Biochemist: The target is the phosphocarrier protein HPr from Aquisphaera: METRVDADAECPAPVARREVTIVNAYGLHMRPSTRFVKLAGTFRSDVWVDFRGARANGKSLLEMTCLGAEHGTSLEIEAKGPDAEQAVAALAELVAAGFHMDDENS
The starting antibody Fv, numbered sequentially along each chain, is: VH: QVQLQQPGAELVKPGTSMKLSCKASGYTSKYYLMHWVKQRPGQGLEWIGMIFPLVNNIKYNENFKSKATLTVDKSSSTAYMQFSSLTSEDSAVYYCVRTEIDLDISPNRIEYWGQGTTLTVSS VL: DIVLTQSPASLAVSLGQRATISCRASESVSNELDDHMHWYQQKPGQPPKLLIFRASKLQSGIPVRFSGSGSRTDFTLTINPVEADDVATYYCHQDLSDPWTFGSGTKLEIK

The predicted pose of the binder on its target:
């Protein structure tokens, strides 16, 4: 906590947010939630997803699946930490690609 | 099938900087991590850091943060590790390792190891 | 940092017998989804070769005489029966938490 961290520790932890729309036909069920959680787990930042007033830990499969977001609805992805912008960018791309659920194109 | 190509050996003088390369060939997913691992002669394995090229996210082992800089040139499918100011402590074999990010439950772990570059730092 | 403590540091086993290698993690390497413990074999002059991933899953192309077990902090690699080709150094590896860490290794020899 004393060397380079002191020089850089003056900055607050970065926060990033992105609104995304569910484009796969069956929405945020077990498989898309798994893909989201596993990708989110590669980032140091905390990740949350907000949907209609509910907030899920983006690294928790149970919480993400419980959101129940349907096709055509919008989520907000929020990340806080050293790689927050990268986390949001990767996760937003995953959602925009329909979680790569090729059998759910609509 | 991915193959990672590294130079076999490099001999350098103390105080110089240099860049080790790791060229990937073969089919690959965009969801992958490129890691670097150090192994001194007759000793264990030490993780240096990794890069996620899709979003240019880089993580370093704190012990290597001032020693190494990781980059990827996507157009040539080549990962690089740049050393600052080499010392004899940096003499080791350096492996590049590519892992696919497991987005689903999978029966296999998909990872590829380069053959390693033997770096010798001597006067 | 999650420290991985392997035991024993070296092991001499007769052909056809069982070899057992232990790896203890200073913190759990298991989460809701997976056990993030992996086992590698390394022969001189070669990169490490993955044997077992996610504690117990056998990598494609690895003989069934290799097996892994354990969860959270305590993991075991078993080689049964030991063959001459198994002379190597074995490492456990965790990739749950950065920095990713390796055990110090166990050298297997034939008696």
Where does it sit?

Structural biologist: Mostly on helices. HPr offers a hydrophobic patch around L39, F43 and A90, bordered by basic R35, K38 and R44 and acidic D83 and E93. VH Y31, F52, V55 and L103 cover the patch, while VH K30, D102 and D104 and VL D98 form salt bridges around it. Nothing here is measured: every structure and every effect on binding comes from a model.

Biochemist: What happens with VH K30S and N57R together?

Structural biologist: The design underperforms badly in silico. In the parent sequence, VH K30 pairs with HPr E93, and VH N57 lies against F43 and Q86 while hydrogen-bonding to D83. Serine cannot make that salt bridge and arginine may crowd the surface, but the model finds no reliable placement, so I cannot separate the two.

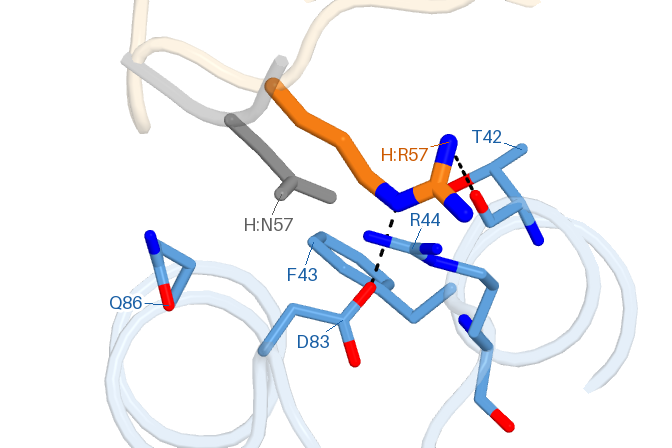
VH N57R near HPr F43, D83 and Q86, with the old side chain gray, the new one orange and target residues blue. Each close-up shows one of several predicted models, with close polar atoms joined by dashes; the description keeps to bonds found in a majority of the models.

Biochemist: And VH I105F, in CDR-H3?

Structural biologist: Predicted affinity is higher, and this becomes the parent sequence. Isoleucine only grazes HPr K38, whereas phenylalanine rests against both T34 and K38. A broad ring suits the aliphatic stem of a lysine, which plausibly outweighs a few losses elsewhere, including the backbone hydrogen bond between VH D104 and K38.

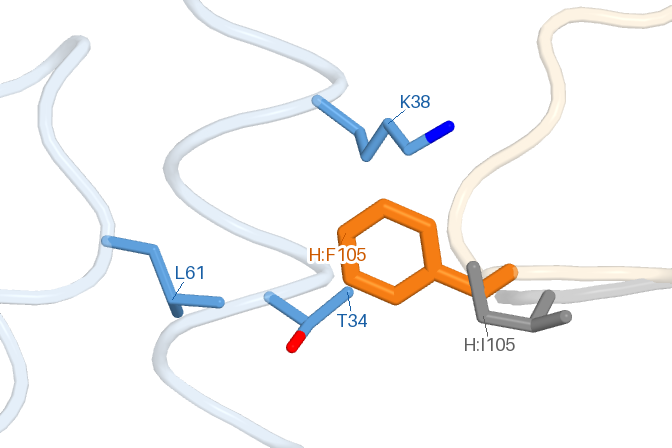
VH I105F beside HPr T34, K38 and L61.

Biochemist: What about VH V55A with L103Y?

Structural biologist: The pair is predicted to weaken binding sharply. VH V55 nestles among HPr F43, Q86, A89 and A90, and VH L103 lies on R35 and L39. Alanine might leave a gap and tyrosine might be too bulky, but with no dependable complex, either could be responsible.

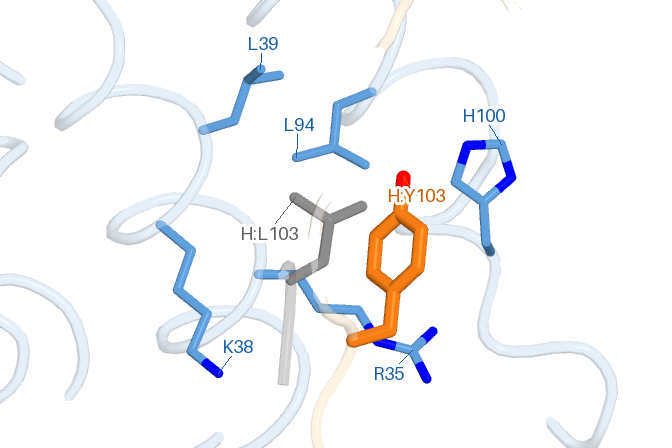
VH L103Y near HPr R35, K38, L39 and L94.

Biochemist: How does VH L54N fare?

Structural biologist: It underperforms in silico. The leucine brushes HPr E93, and asparagine keeps no consistent contact. So small a loss explains little; perhaps leucine also supports the shape of CDR-H2.

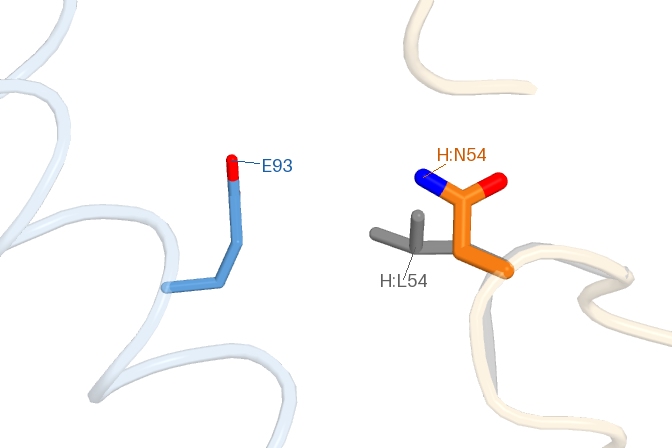
VH L54N next to HPr E93.

Biochemist: Suppose we combine VH N56D and VL W100S?

Structural biologist: They are predicted to be tolerated, with no real gain, so the parent sequence stays. Neither original residue holds a steady contact with HPr. The aspartate just reaches Q86, and the serine stays clear.

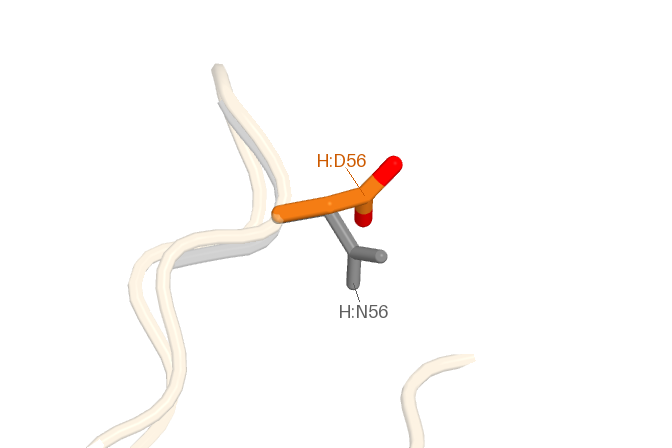
VH N56D, with no target residue close enough to be drawn.

Biochemist: What does VH K30T do alone?

Structural biologist: It is predicted to be severely damaging, and the complex can no longer be modelled convincingly. Threonine is short and neutral, so it cannot replace the lysine's salt bridge to HPr E93. I infer that this pairing is an anchor, which also fits the design containing serine here.

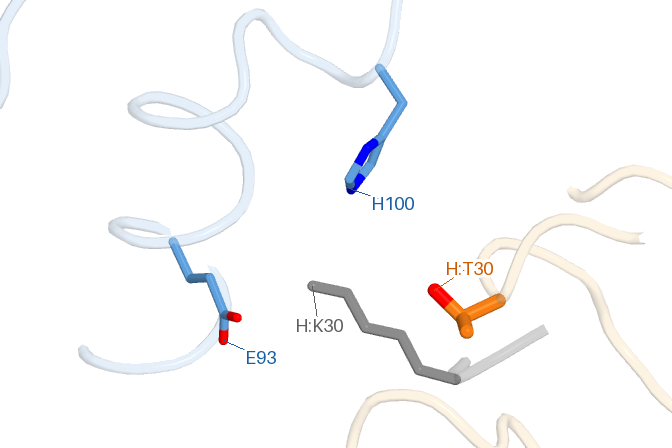
VH K30T near HPr E93 and H100.

Biochemist: And VL E32V, in CDR-L1?

Structural biologist: Predicted affinity is lower. The glutamate skims HPr K59, S60 and L61, and valine loses those contacts. An acid near that lysine may supply an attraction that a short hydrophobic group cannot.

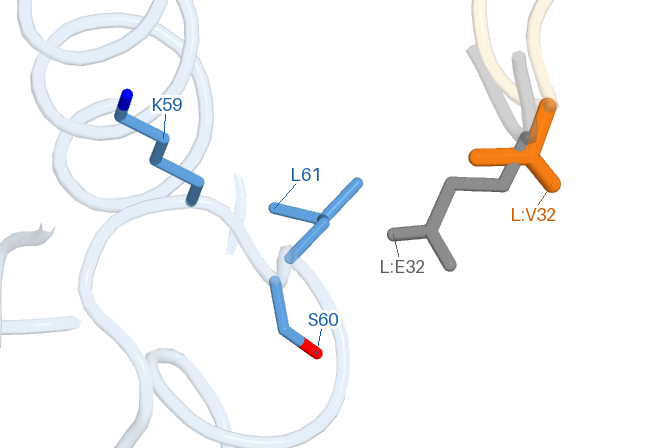
VL E32V beside HPr K59, S60 and L61.

Biochemist: What about VH N57L and D102Q with VL M37L and L96F?

Structural biologist: This design outperforms the parent sequence in silico, and all four mutations are kept. VH L57 gives up asparagine's hydrogen bond to HPr D83 but lies against F43, D83 and Q86, a reasonable setting for leucine beside an aromatic ring. VH K59 trades its hydrogen bond to the T42 backbone for a salt bridge with D83. VH Q102 only grazes K38, which loses its salt bridges to both VH D102 and VL D34. Neither mutated VL position has a steady target contact, and no single mutation can take the credit.

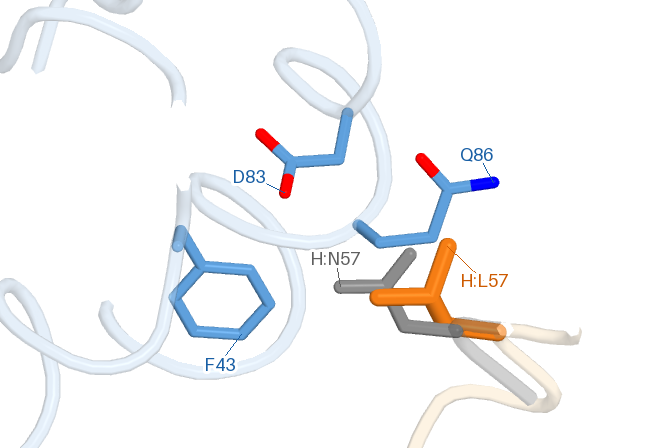
VH N57L against HPr F43, D83 and Q86.

Biochemist: And VH T99E together with VL W100S?

Structural biologist: The combination is predicted to be advantageous, giving a new parent sequence. Neither position contacts HPr consistently, before or after, though VL D95 gains a backbone hydrogen bond with R44. The effect may be indirect, through loop shape. VL W100S appeared earlier without a gain, but with another partner and parent sequence, so the cause remains open.

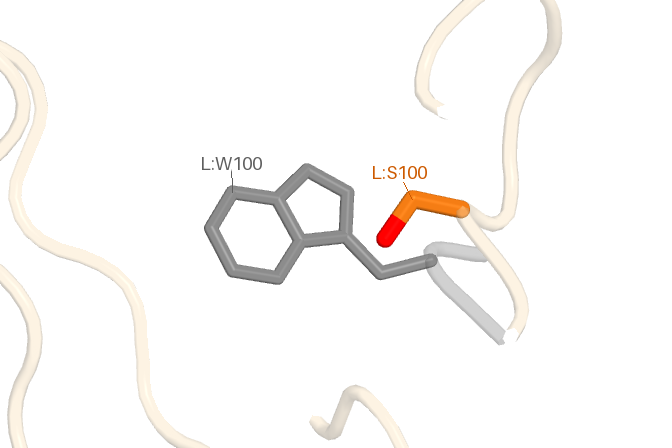
VL W100S, with no target residue near enough to show.

Biochemist: How about VH D104E and F105G?

Structural biologist: Predicted affinity is much lower. Glutamate preserves the aspartate's salt bridges to HPr R31 and R35, while glycine abandons the ring's contacts with T34, K38 and L61. Losing the ring is the likelier cause, given the earlier gain from phenylalanine, although the longer acid is not tested alone.

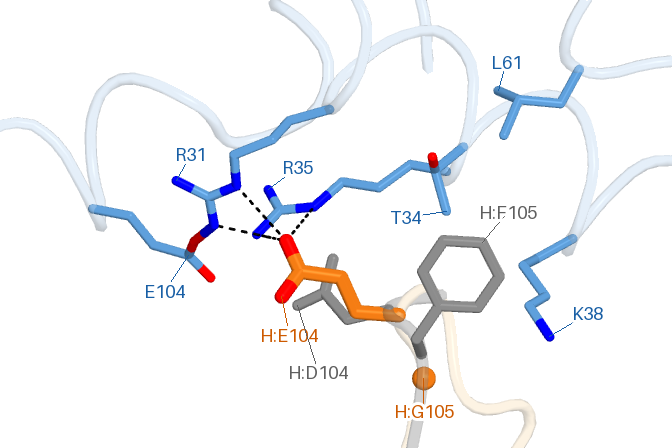
VH D104E and F105G near HPr R31, T34, R35, K38 and L61.

Biochemist: What does VL F96Q change?

Structural biologist: Predicted binding is essentially unchanged, and phenylalanine stays. In the current parent sequence this position makes a backbone hydrogen bond with HPr R44, and glutamine keeps it. The ring itself therefore seems dispensable.

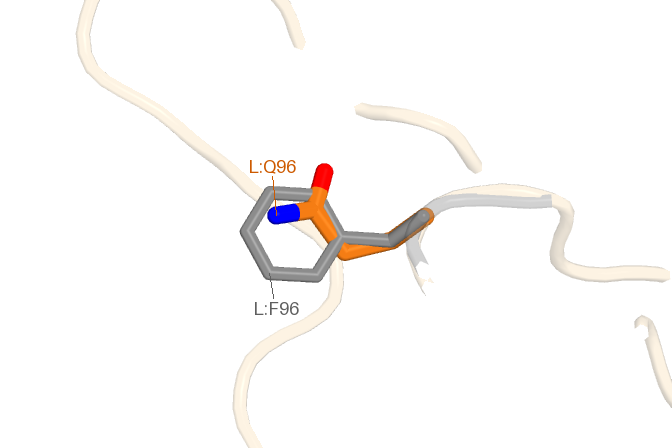
VL F96Q, with no target residue drawn nearby.

Biochemist: And VH V55W?

Structural biologist: That is predicted to weaken binding drastically, with no trustworthy placement. Valine fits closely among HPr F43, Q86, A89 and A90. The two alanines let it approach the helix, and tryptophan probably has no room there.

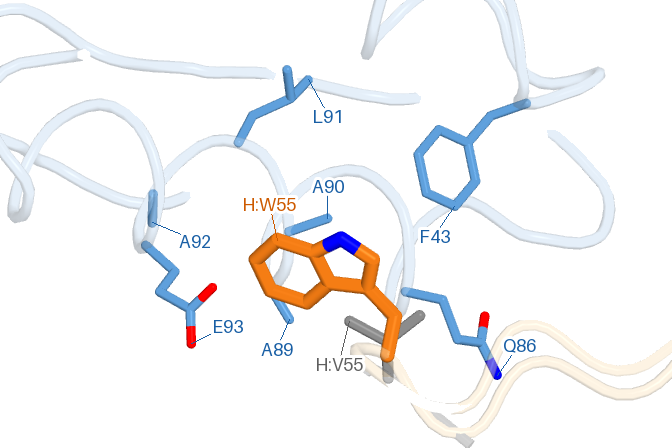
VH V55W laid onto the parent sequence's pose, among HPr F43, Q86, A89 and A90.

Biochemist: What about VL F96W with D98R?

Structural biologist: The design underperforms in silico. VL D98 forms a salt bridge with HPr R44; arginine still lies against it, but now sets positive charge beside positive charge. VL W96 makes only glancing contact with R44, and the backbone hydrogen bonds from VL 95 and 96 disappear, as does the bridge from VH K59 to D83. Repulsion is a plausible cause, though tryptophan may contribute.

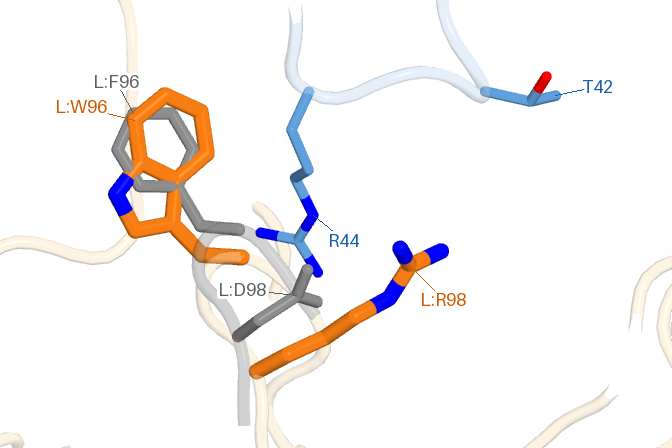
VL D98R and F96W near HPr T42 and R44.

Biochemist: And VH L103R with VL F96G?

Structural biologist: Together they are predicted to be highly damaging, leaving no credible complex. Arginine would put a positive charge where leucine covers HPr R35 and L39, and glycine might loosen the backbone that bonds to R44. Both replacements of VH L103 come with another mutation, so its importance is only suggested.

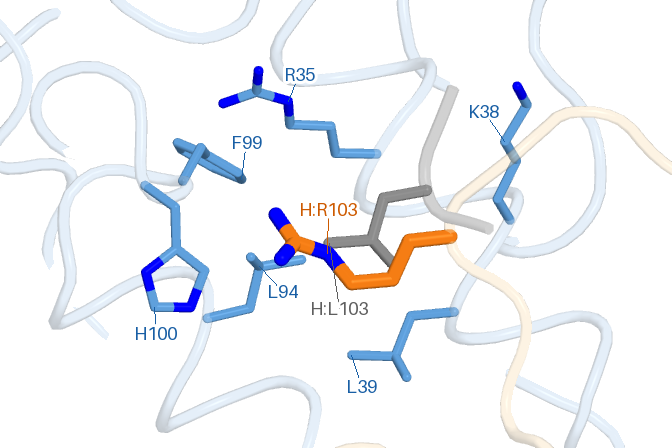
VH L103R near HPr R35, K38 and L39.

Biochemist: How do VH V55S, L57N and Q102R fare with VL L33P?

Structural biologist: They underperform by a wide margin in silico, and the placement is too uncertain to read. Serine and asparagine replace two hydrophobic residues lying on HPr F43. Arginine brings like charge toward K38, which glutamine grazes, and proline may distort CDR-L1 where leucine brushes HPr K59. Any of these could matter.

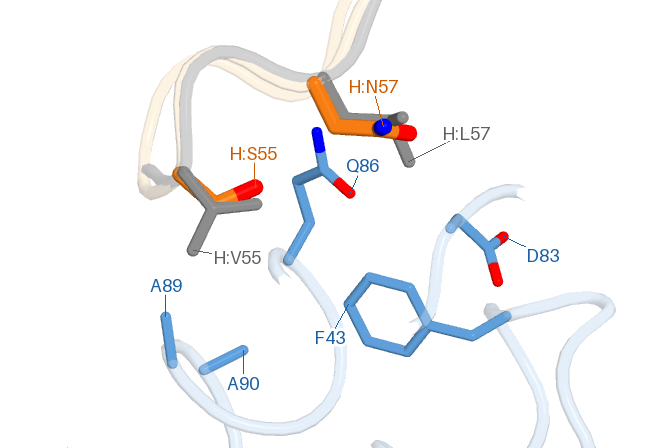
VH L57N and V55S laid onto the parent sequence's pose, near HPr F43, D83, Q86 and A90.

Biochemist: What about VH K59Y?

Structural biologist: It is predicted to be tolerated but no better, so lysine remains. Lysine bridges to HPr D83 while sitting near the like charge of R44. Tyrosine rests against both and hydrogen-bonds to D83, but VH V55 loses contact with A89 and VL D95 loses its bond to R44. The gains and losses may cancel.

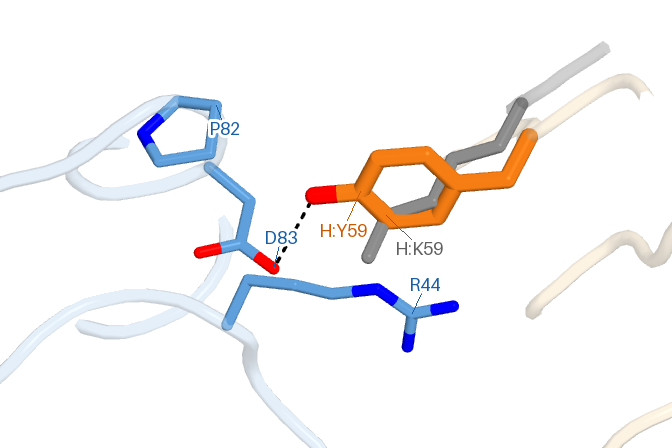
VH K59Y beside HPr R44, P82 and D83.

Biochemist: Which design comes out best overall?

Structural biologist: The one carrying VH N57L, T99E, D102Q and I105F with VL M37L, L96F and W100S. It far outperforms the start in silico, and its interface is modelled with confidence.
Its sequence is: VH: QVQLQQPGAELVKPGTSMKLSCKASGYTSKYYLMHWVKQRPGQGLEWIGMIFPLVNLIKYNENFKSKATLTVDKSSSTAYMQFSSLTSEDSAVYYCVREEIQLDFSPNRIEYWGQGTTLTVSS VL: DIVLTQSPASLAVSLGQRATISCRASESVSNELDDHLHWYQQKPGQPPKLLIFRASKLQSGIPVRFSGSGSRTDFTLTINPVEADDVATYYCHQDFSDPSTFGSGTKLEIK

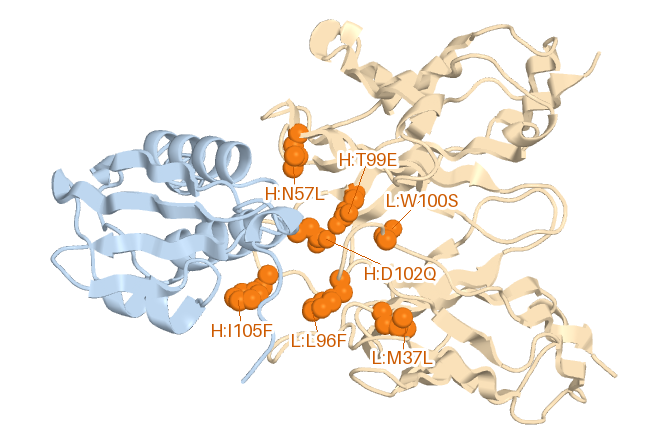
The whole final complex, with HPr pale blue, the antibody pale orange and the side chains that differ from the start as orange spheres.

Biochemist: So what does this target want from a binder?

Structural biologist: The predictions favor a hydrophobic center with matched charges around it. Single mutations give the clearest support for lysine at VH 30 facing HPr E93, a compact valine at VH 55 against F43 and A90, and an aromatic ring at VH 105 over T34 and K38. They also favor keeping VH L54 and VL E32. Combined mutations suggest leucines at VH 57 and 103 and an acid at VL 98 for R44. The best model also keeps VH Y31 and F52 on L39 and an acid at VH 104 for R31 and R35, while VH 59 can serve D83 with lysine or tyrosine. The predictions argue against bulk at VH 55, stripping the charge from VH 30 and, less directly, removing the ring at VH 105 or placing arginine beside R35, K38 or R44.